The target was ferrous iron transport protein A from Calditrichota, a small protein associated with bacterial iron uptake. The site comprised a helical face and neighbouring strands joined by a loop, and the binder was an antibody Fv.

Target sequence: METRKRLTELLPGDQAIISKIEFADGETVRLRDLGLNEGIPVRVVRYAPLGDPIEIKFRGFYLSMRKAIARHVLVAESEKAADEVTAL

Starting design: VH: QVQLQESGPGLVQPSQSLSITCTVSGFSLKDYAVHWVRQSPGKGLEWLGVIAQYDIILYNAAFISRLSISKDNSKSQVFFKMNSLQTNDTAIYFCVRNLKSVIVLAYWGQGTLVTVSA VL: DVLMTQTPLSLPVSLGDQASISCRSSQTLPPKNGYIGLEWYLQKPGQSPKLLIYKVSNRFSGVPDRFSGSGSGTDFTLKISRVEAADLGVYYCFQNSLSPWTFGGGTKLEIK

Backbone model:
């Protein structure tokens, strides 16, 4: 069973696969332009000291964004997702 | 007229930090992403990172431990900071404006040479 | 990382010749948002690179139509139908379809 969460519900070190990026106009289109799309494995690296922004890793990139944007990214935490992100 | 101008220190000693300021004109930093690219004899052209609309920042993972990009929209400036420089970081550093919606290195600054030497 | 291999490294030509420059990626470049992020740049001595082609085949504003780009998968080509003196310099391909985004090593177009 795969449980869908918002990316902002993950803790540093957590791994997941992006299951959906909800549309909120230009912000999410910008994420897709930068290579963040459904099926991409990600790992949360850190939150800034005040809890925002969030920094995530995906293959070859680190991405920093505000939680207001990140909350539109849905993820699935599964054994398969963890295996794929470990290969990053 | 779109213009980008890099301003950096010229000479840096090994293990020190590099700070470069990119001053832009002819467009708003709220509307266009700005990339950082360097060119060195040993590695040619390398894409380092981008600061995009909505304060989204993307870094090349090879540089994440020592690179930070930021901007001040009101001053029309983008800031590049890289720590722990070594001699193989000697390069010309460019800031580059994107197109509006497509990731493309459309408008380049003149570049600033940074030499890392003991 | 995606390696972008350009051939030839040096391409000597006479003015008026057709020139063809190859860029090969180590992995298939997938479409993103309906296009492949493959670009060509020209750098003349002492200058910054200038964009010529993006999305494999789209000419940037002001680029003459004697420049054309093509390709898919791993194989991409820049053609110049009639080389002029202003076309001399080093050509670079760049991919931004797969992370990390990477440049080719360059092809120098020079007079015989």
């Amino acid at each position: 069973m795969e449980t869908r969460k918002r990316l902002t519900e993950l803790l540093p070190g957590d791994q997941a696969i992006i299951s959906k990026i909800e549309f909120a106009d230009g912000e999410t289109v910008r994420l897709r332009d930068l290579g963040l799309n459904e099926g991409i494995p990600v790992r949360v690296v850190r939150y800034a000291p005040l809890g925002d922004p969030i920094e995530i890793k995906f293959r070859g990139f680190y991405l920093s964004m505000r939680k207001a944007i990140a909350r539109h990214v849905l993820v699935a935490e599964s054994e398969k997702a963890a295996d794929e992100v470990t290969a990053l | 007229q779109v213009q980008l101008q890099e301003s950096g220190p010229g000479l840096v000693q090994p293990s020190q930090s590099l700070s470069i300021t990119c001053t832009v004109s002819g467009f708003s930093l709220k509307d266009y992403a700005v990339h950082w690219v360097r060119q060195s004899p040993g590695k040619g052209l390398e894409w380092l990172g981008v600061i995009a609309q909505y304060d989204i920042i993307l870094y090349n993972a090879a540089f994440i431990s020592r690179l930070s990009i930021s901007k001040d929209n009101s001053k029309s400036q983008v800031f590049f900071k890289m720590n722990s420089l070594q001699t193989n970081d000697t390069a010309i550093y460019f800031c580059v404006r994107n197109l509006k919606s497509v990731i493309v290195l459309a408008y380049w600054g003149q570049g600033t040479l940074v030499t890392v030497s003991a | 990382d995606v390696l972008m291999t350009q051939t030839p490294l040096s391409l000597p030509v006479s003015l008026g010749d057709q020139a063809s420059i190859s860029c090969r990626s180590s992995q298939t470049l997938p479409p993103k948002n309906g296009y492949i992020g493959l670009e060509w740049y020209l750098q003349k001595p002492g200058q910054s690179p200038k964009l010529l082609i993006y999305k494999v085949s789209n000419r940037f504003s002001g680029v003459p139509d004697r420049f054309s780009g093509s390709g898919s998968g791993t194989d991409f080509t820049l053609k110049i139908s009639r080389v002029e003196a202003a076309d001399l310099g080093v050509y670079y391909c760049f991919q931004n379809s797969l992370s990390p985004w990477t440049f080719g090593g360059g092809t120098k177009l020079e007079i015989k």

Residues are numbered sequentially along each chain, not by an antibody scheme. The target's helical face presented Arg30, Leu31, Asp33 and Leu34, its strands presented Phe58 and Phe61 through Met65, and the loop held Arg59 and Gly60. Every structure and binding outcome here was computed, not measured.

## Mutant 1: VH 56 and 58

Consider VH isoleucine 56 to threonine with VH leucine 58 to tyrosine, which was predicted to worsen binding greatly. In the parent sequence, meaning the best design so far, VH Ile56 lay against target Arg30, Leu31, Leu34 and Ile69, and VH Leu58 against target Leu34, Phe58, Phe61 and Leu63. The mutant could not be placed reliably. Hydroxyl groups may have suited this greasy patch poorly, but neither swap could be blamed alone.

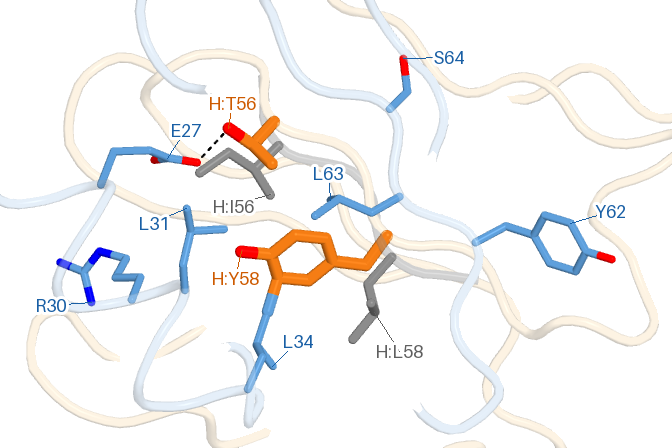
VH Ile56 to threonine and Leu58 to tyrosine, with old side chains gray, new ones orange, and target residues including Leu31, Leu34 and Leu63 blue. Throughout, dashed lines are the polar contacts of just the one model drawn; the discussion ignores those that don't recur across predictions.

## Mutant 2: VL 33

VL asparagine 33 to tryptophan likely disfavored complex formation, by a large computed margin. The asparagine had hydrogen-bonded to target Asp33, whereas the mutant had no dependable binding position. A bulky ring probably could not replace that compact polar contact.

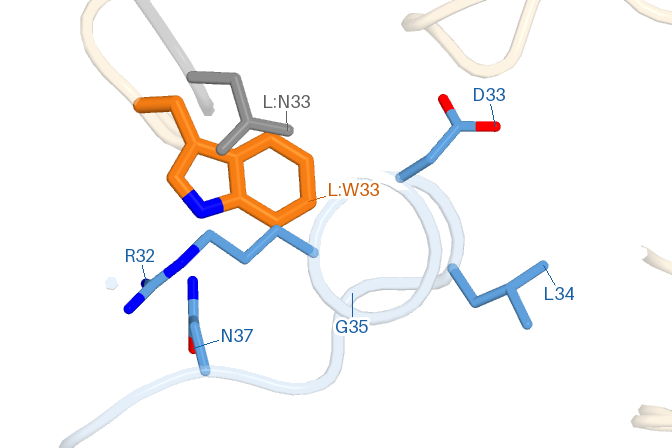
VL Asn33 to tryptophan, near target Arg32, Asp33 and Leu34.

## Mutant 3: VH 58

The model said VH leucine 58 to isoleucine weakened the interface. Isoleucine kept target Leu34, Phe61 and Leu63 but missed Phe58. Among other shifts, VH Gln53 lost its hydrogen bond to target Arg30, while VL Tyr35 gained one to target Asp33. Branching nearer the backbone apparently fitted the patch less well.

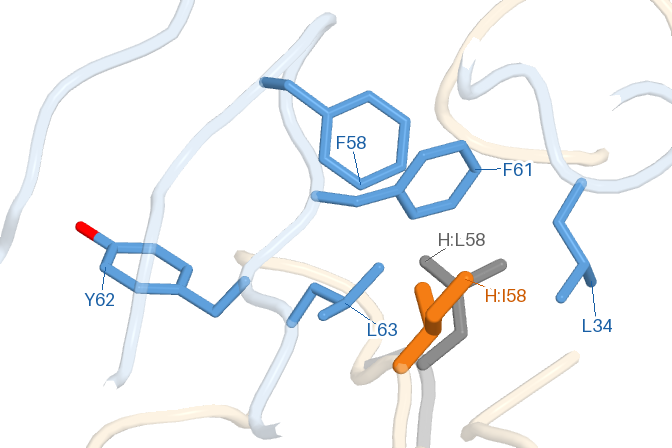
VH Leu58 to isoleucine, among target Leu34, Phe58, Phe61 and Leu63.

## Mutant 4: VH 56

Consider VH isoleucine 56 to valine, which was expected to worsen binding. Valine kept target Leu31 but exchanged Arg30, Leu34 and Ile69 for Leu63 and Met65. The backbone hydrogen bond between VH Ala61 and target Gly60 also disappeared, suggesting that the shorter side chain altered how the antibody sat.

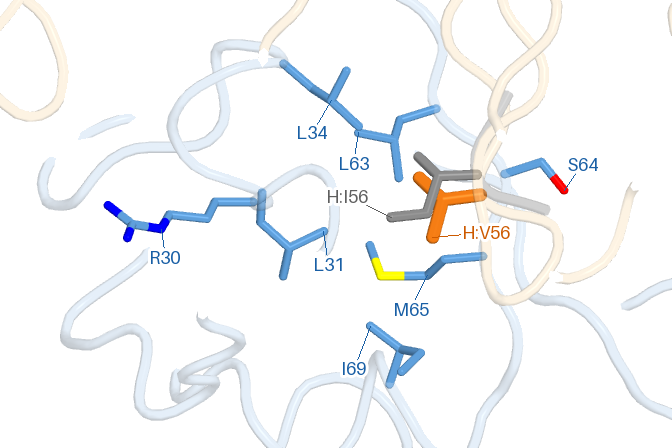
VH Ile56 to valine, near target Leu31, Leu63, Met65 and Ile69.

## Mutant 5: VH 58 and VL 101

VH leucine 58 to tyrosine with VL tryptophan 101 to methionine was predicted to disfavor complex formation strongly. Both original residues had rested on target Leu34 and Phe61, and no trustworthy arrangement emerged without them. The pair probably disrupted a shared hydrophobic core.

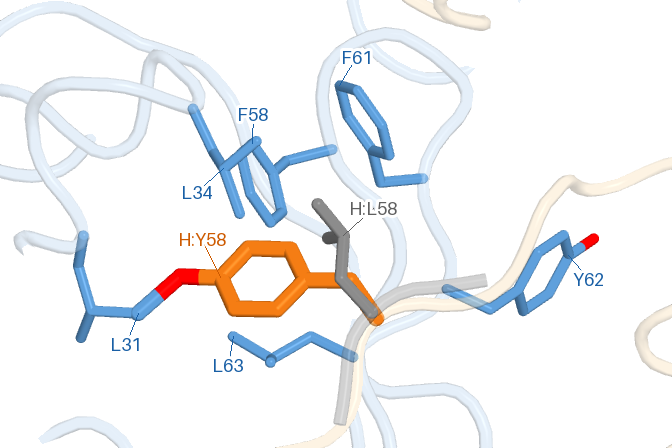
VH Leu58 to tyrosine, beside target Leu34, Phe58 and Phe61.

## Mutant 6: VH 59 and VL 60

The model said VH tyrosine 59 to asparagine with VL phenylalanine 60 to glutamine strengthened the interface. VH Asn59 kept the backbone hydrogen bond to target Tyr62 but gave up the packing against it. VL position 60 had no stable target contact before or after. These contacts did not explain the gain. Both swaps entered the parent sequence.

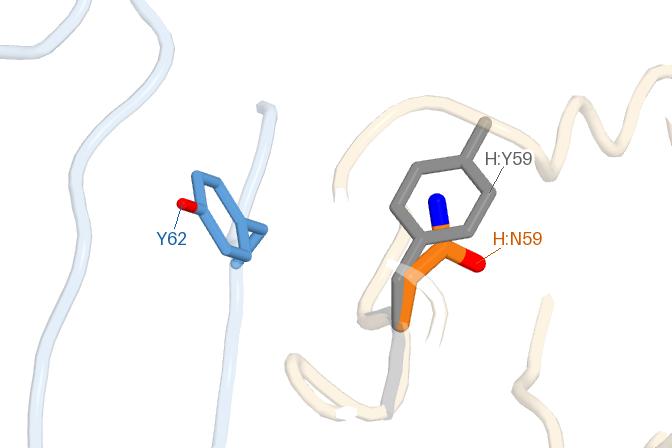
VH Tyr59 to asparagine, beside target Tyr62.

## Mutant 7: VL 99

Consider VL serine 99 to glycine, which improved predicted binding greatly. Serine had leaned on target Phe61, whereas glycine hydrogen-bonded through its backbone to target Arg59. VL Gln27 also gained a hydrogen bond to that arginine, and VL Pro100 settled against target Gly60. Removing the side chain plausibly let the two loops approach more closely. The swap was carried forward.

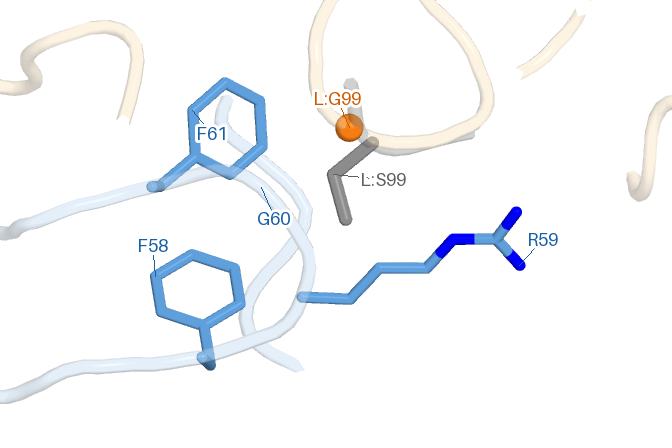
VL Ser99 to glycine, near target Arg59, Gly60 and Phe61.

## Mutant 8: VH 103

VH isoleucine 103 to valine likely left complex formation unaffected, according to the prediction. Isoleucine had covered target Arg30, Asp33 and Leu34, while valine reached only Asp33. That extra packing seemed dispensable, but the parent sequence kept isoleucine.

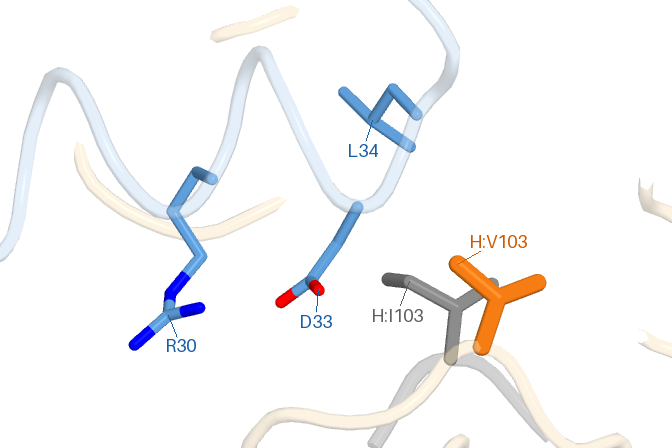
VH Ile103 to valine, near target Arg30, Asp33 and Leu34.

## Mutant 9: VL 99

The model said VL glycine 99 to phenylalanine weakened the interface severely. Glycine's backbone had bonded to target Arg59, but the mutant yielded no convincing complex. With glycine ahead of serine and phenylalanine faring badly, space here appeared tight.

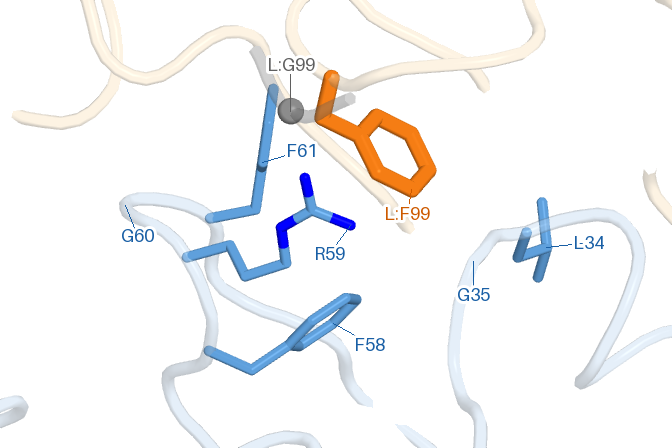
VL Gly99 to phenylalanine, near target Phe58, Arg59, Gly60 and Phe61.

## Mutant 10: VH 54 and 103

Consider VH tyrosine 54 to glycine with VH isoleucine 103 to leucine, which left predicted binding about the same. The tyrosine had covered target Gly26 and Glu27, whereas glycine only grazed Arg66 and Ile69. Leucine kept target Asp33 and Leu34 but lost Arg30. New contacts, from VL Tyr35 to target Asp33 and from VL Leu98 to target Arg59, may have offset the losses. Neither swap was kept.

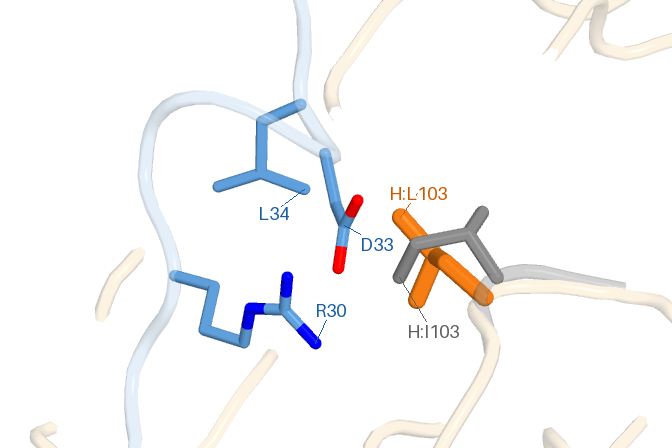
VH Ile103 to leucine, near target Arg30, Asp33 and Leu34.

## Mutant 11: VH 53 and 102

VH glutamine 53 to glutamate with VH valine 102 to leucine was predicted to favor complex formation. Glutamate turned a hydrogen bond with target Arg30 into a salt bridge. Leucine just brushed that arginine, where valine had made no lasting contact, and VL Leu98 gained packing on target Arg59. Charge pairing was a plausible cause, though it was not tested alone. Both swaps joined the parent sequence.

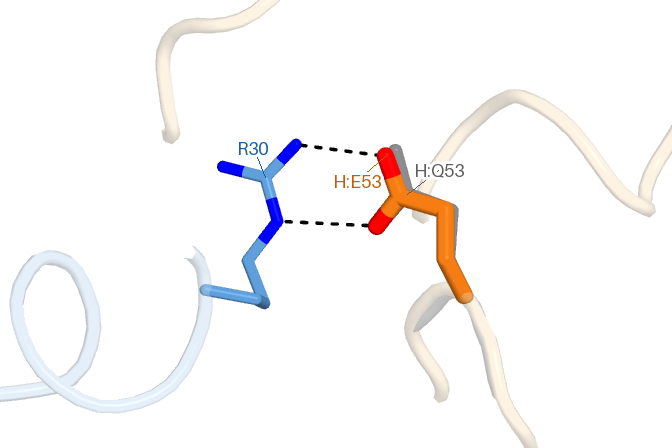
VH Gln53 to glutamate, beside target Arg30.

## Mutant 12: VH 52 and 58

The model said VH alanine 52 to glycine with VH leucine 58 to phenylalanine weakened the interface greatly. Glycine lost alanine's contact with target Arg30, and phenylalanine traded target Phe58 for Tyr62. Despite gains elsewhere, VH Ala61 lost its backbone bond to target Gly60. The ring may have displaced this stretch of backbone, although either swap could have contributed.

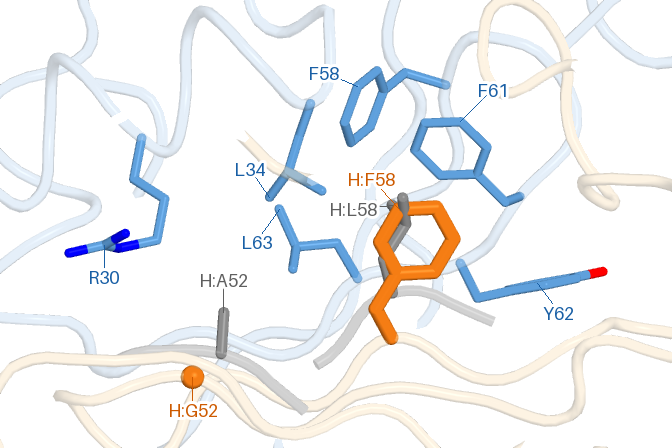
VH Ala52 to glycine and Leu58 to phenylalanine, near target Arg30, Leu34, Phe58 and Tyr62.

## Mutant 13: VH 59 and VL 98

Consider VH asparagine 59 to tyrosine with VL leucine 98 to glycine, which was expected to leave binding essentially alone. Tyrosine kept the backbone bond to target Tyr62 and regained packing there. Meanwhile, target Arg59 lost its packing with VL position 98 and its hydrogen bonds with VL Gln27 and Gly99. Opposing effects may have cancelled, or these contacts may have mattered little. The parent sequence stayed unchanged.

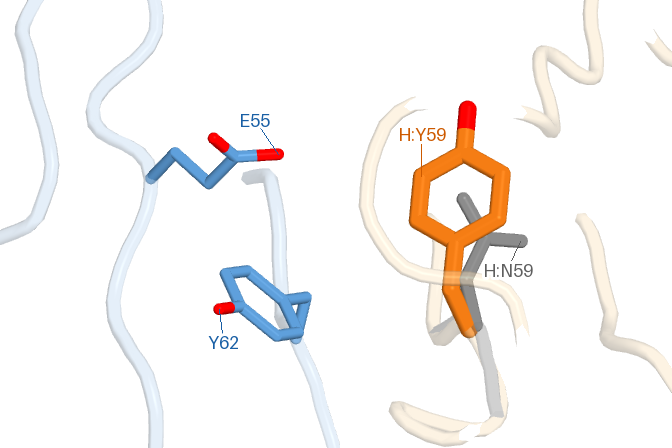
VH Asn59 to tyrosine, near target Glu55 and Tyr62.

## Mutant 14: VH 52

VH alanine 52 to proline likely disfavored complex formation, and the computed loss was large. Proline still touched target Arg30, and its neighbours gained contacts on that helix. However, VH Ile56 left target Ile69, VH Leu58 left target Phe58, and VH Asn59 lost its backbone bond to target Tyr62. Proline's rigid ring probably distorted the antibody loop.

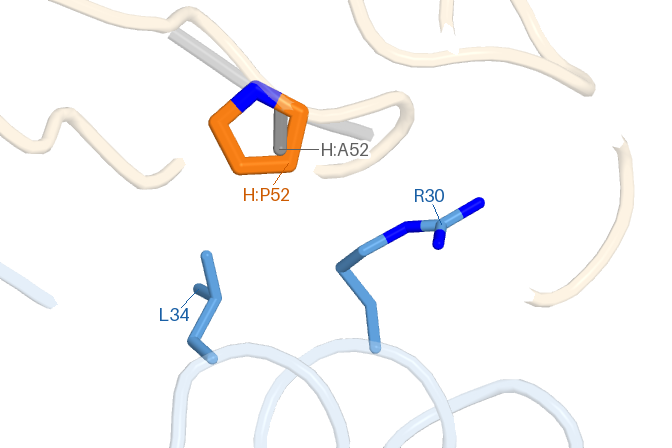
VH Ala52 to proline, near target Arg30 and Leu34.

## Mutant 15: VH 50

The model said VH valine 50 to isoleucine left the interface about as strong as before. Valine had scarcely reached target Leu34, while isoleucine sat against it. The added contact brought no evident benefit, and the swap was not kept.

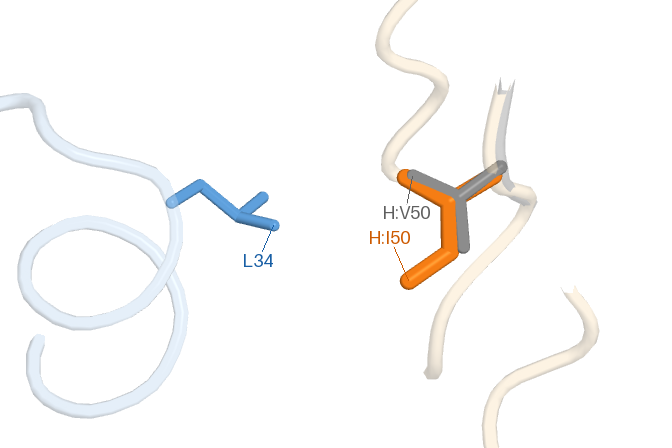
VH Val50 to isoleucine, beside target Leu34.

## The resulting design

Mutant 11 was the best overall, with a confidently modelled interface and far better predicted binding than the start. It carried VH Glu53, Asn59 and Leu102, plus VL Gln60 and Gly99.

Final design: VH: QVQLQESGPGLVQPSQSLSITCTVSGFSLKDYAVHWVRQSPGKGLEWLGVIAEYDIILNNAAFISRLSISKDNSKSQVFFKMNSLQTNDTAIYFCVRNLKSLIVLAYWGQGTLVTVSA VL: DVLMTQTPLSLPVSLGDQASISCRSSQTLPPKNGYIGLEWYLQKPGQSPKLLIYKVSNRQSGVPDRFSGSGSGTDFTLKISRVEAADLGVYYCFQNSLGPWTFGGGTKLEIK

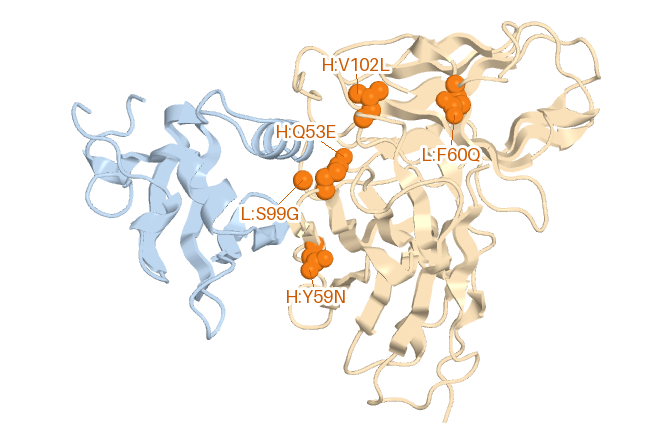
The final complex, with the target pale blue, the binder pale orange, and side chains that differ from the start as orange spheres.

The predictions favored a closely fitted hydrophobic centre: VH Ile56 against target Leu31 and Ile69, and VH Leu58 and VL Trp101 against target Leu34 and Phe61. Beside it, the backbones of VH positions 57, 59 and 61 paired with target Ser64, Tyr62 and Gly60. Around this centre, they favored glycine at VL 99, a small hydrogen-bonding side chain at VL 33, alanine at VH 52 and, less certainly, an acid at VH 53 facing target Arg30.

VH positions 50, 54 and 103 tolerated the swaps tried. The predictions argued against bulky rings at VL 33 or 99, proline at VH 52, a shorter side chain at VH 56, and isoleucine at VH 58. Aromatic residues at VH 58 also looked unfavorable, though they were tested only alongside other swaps.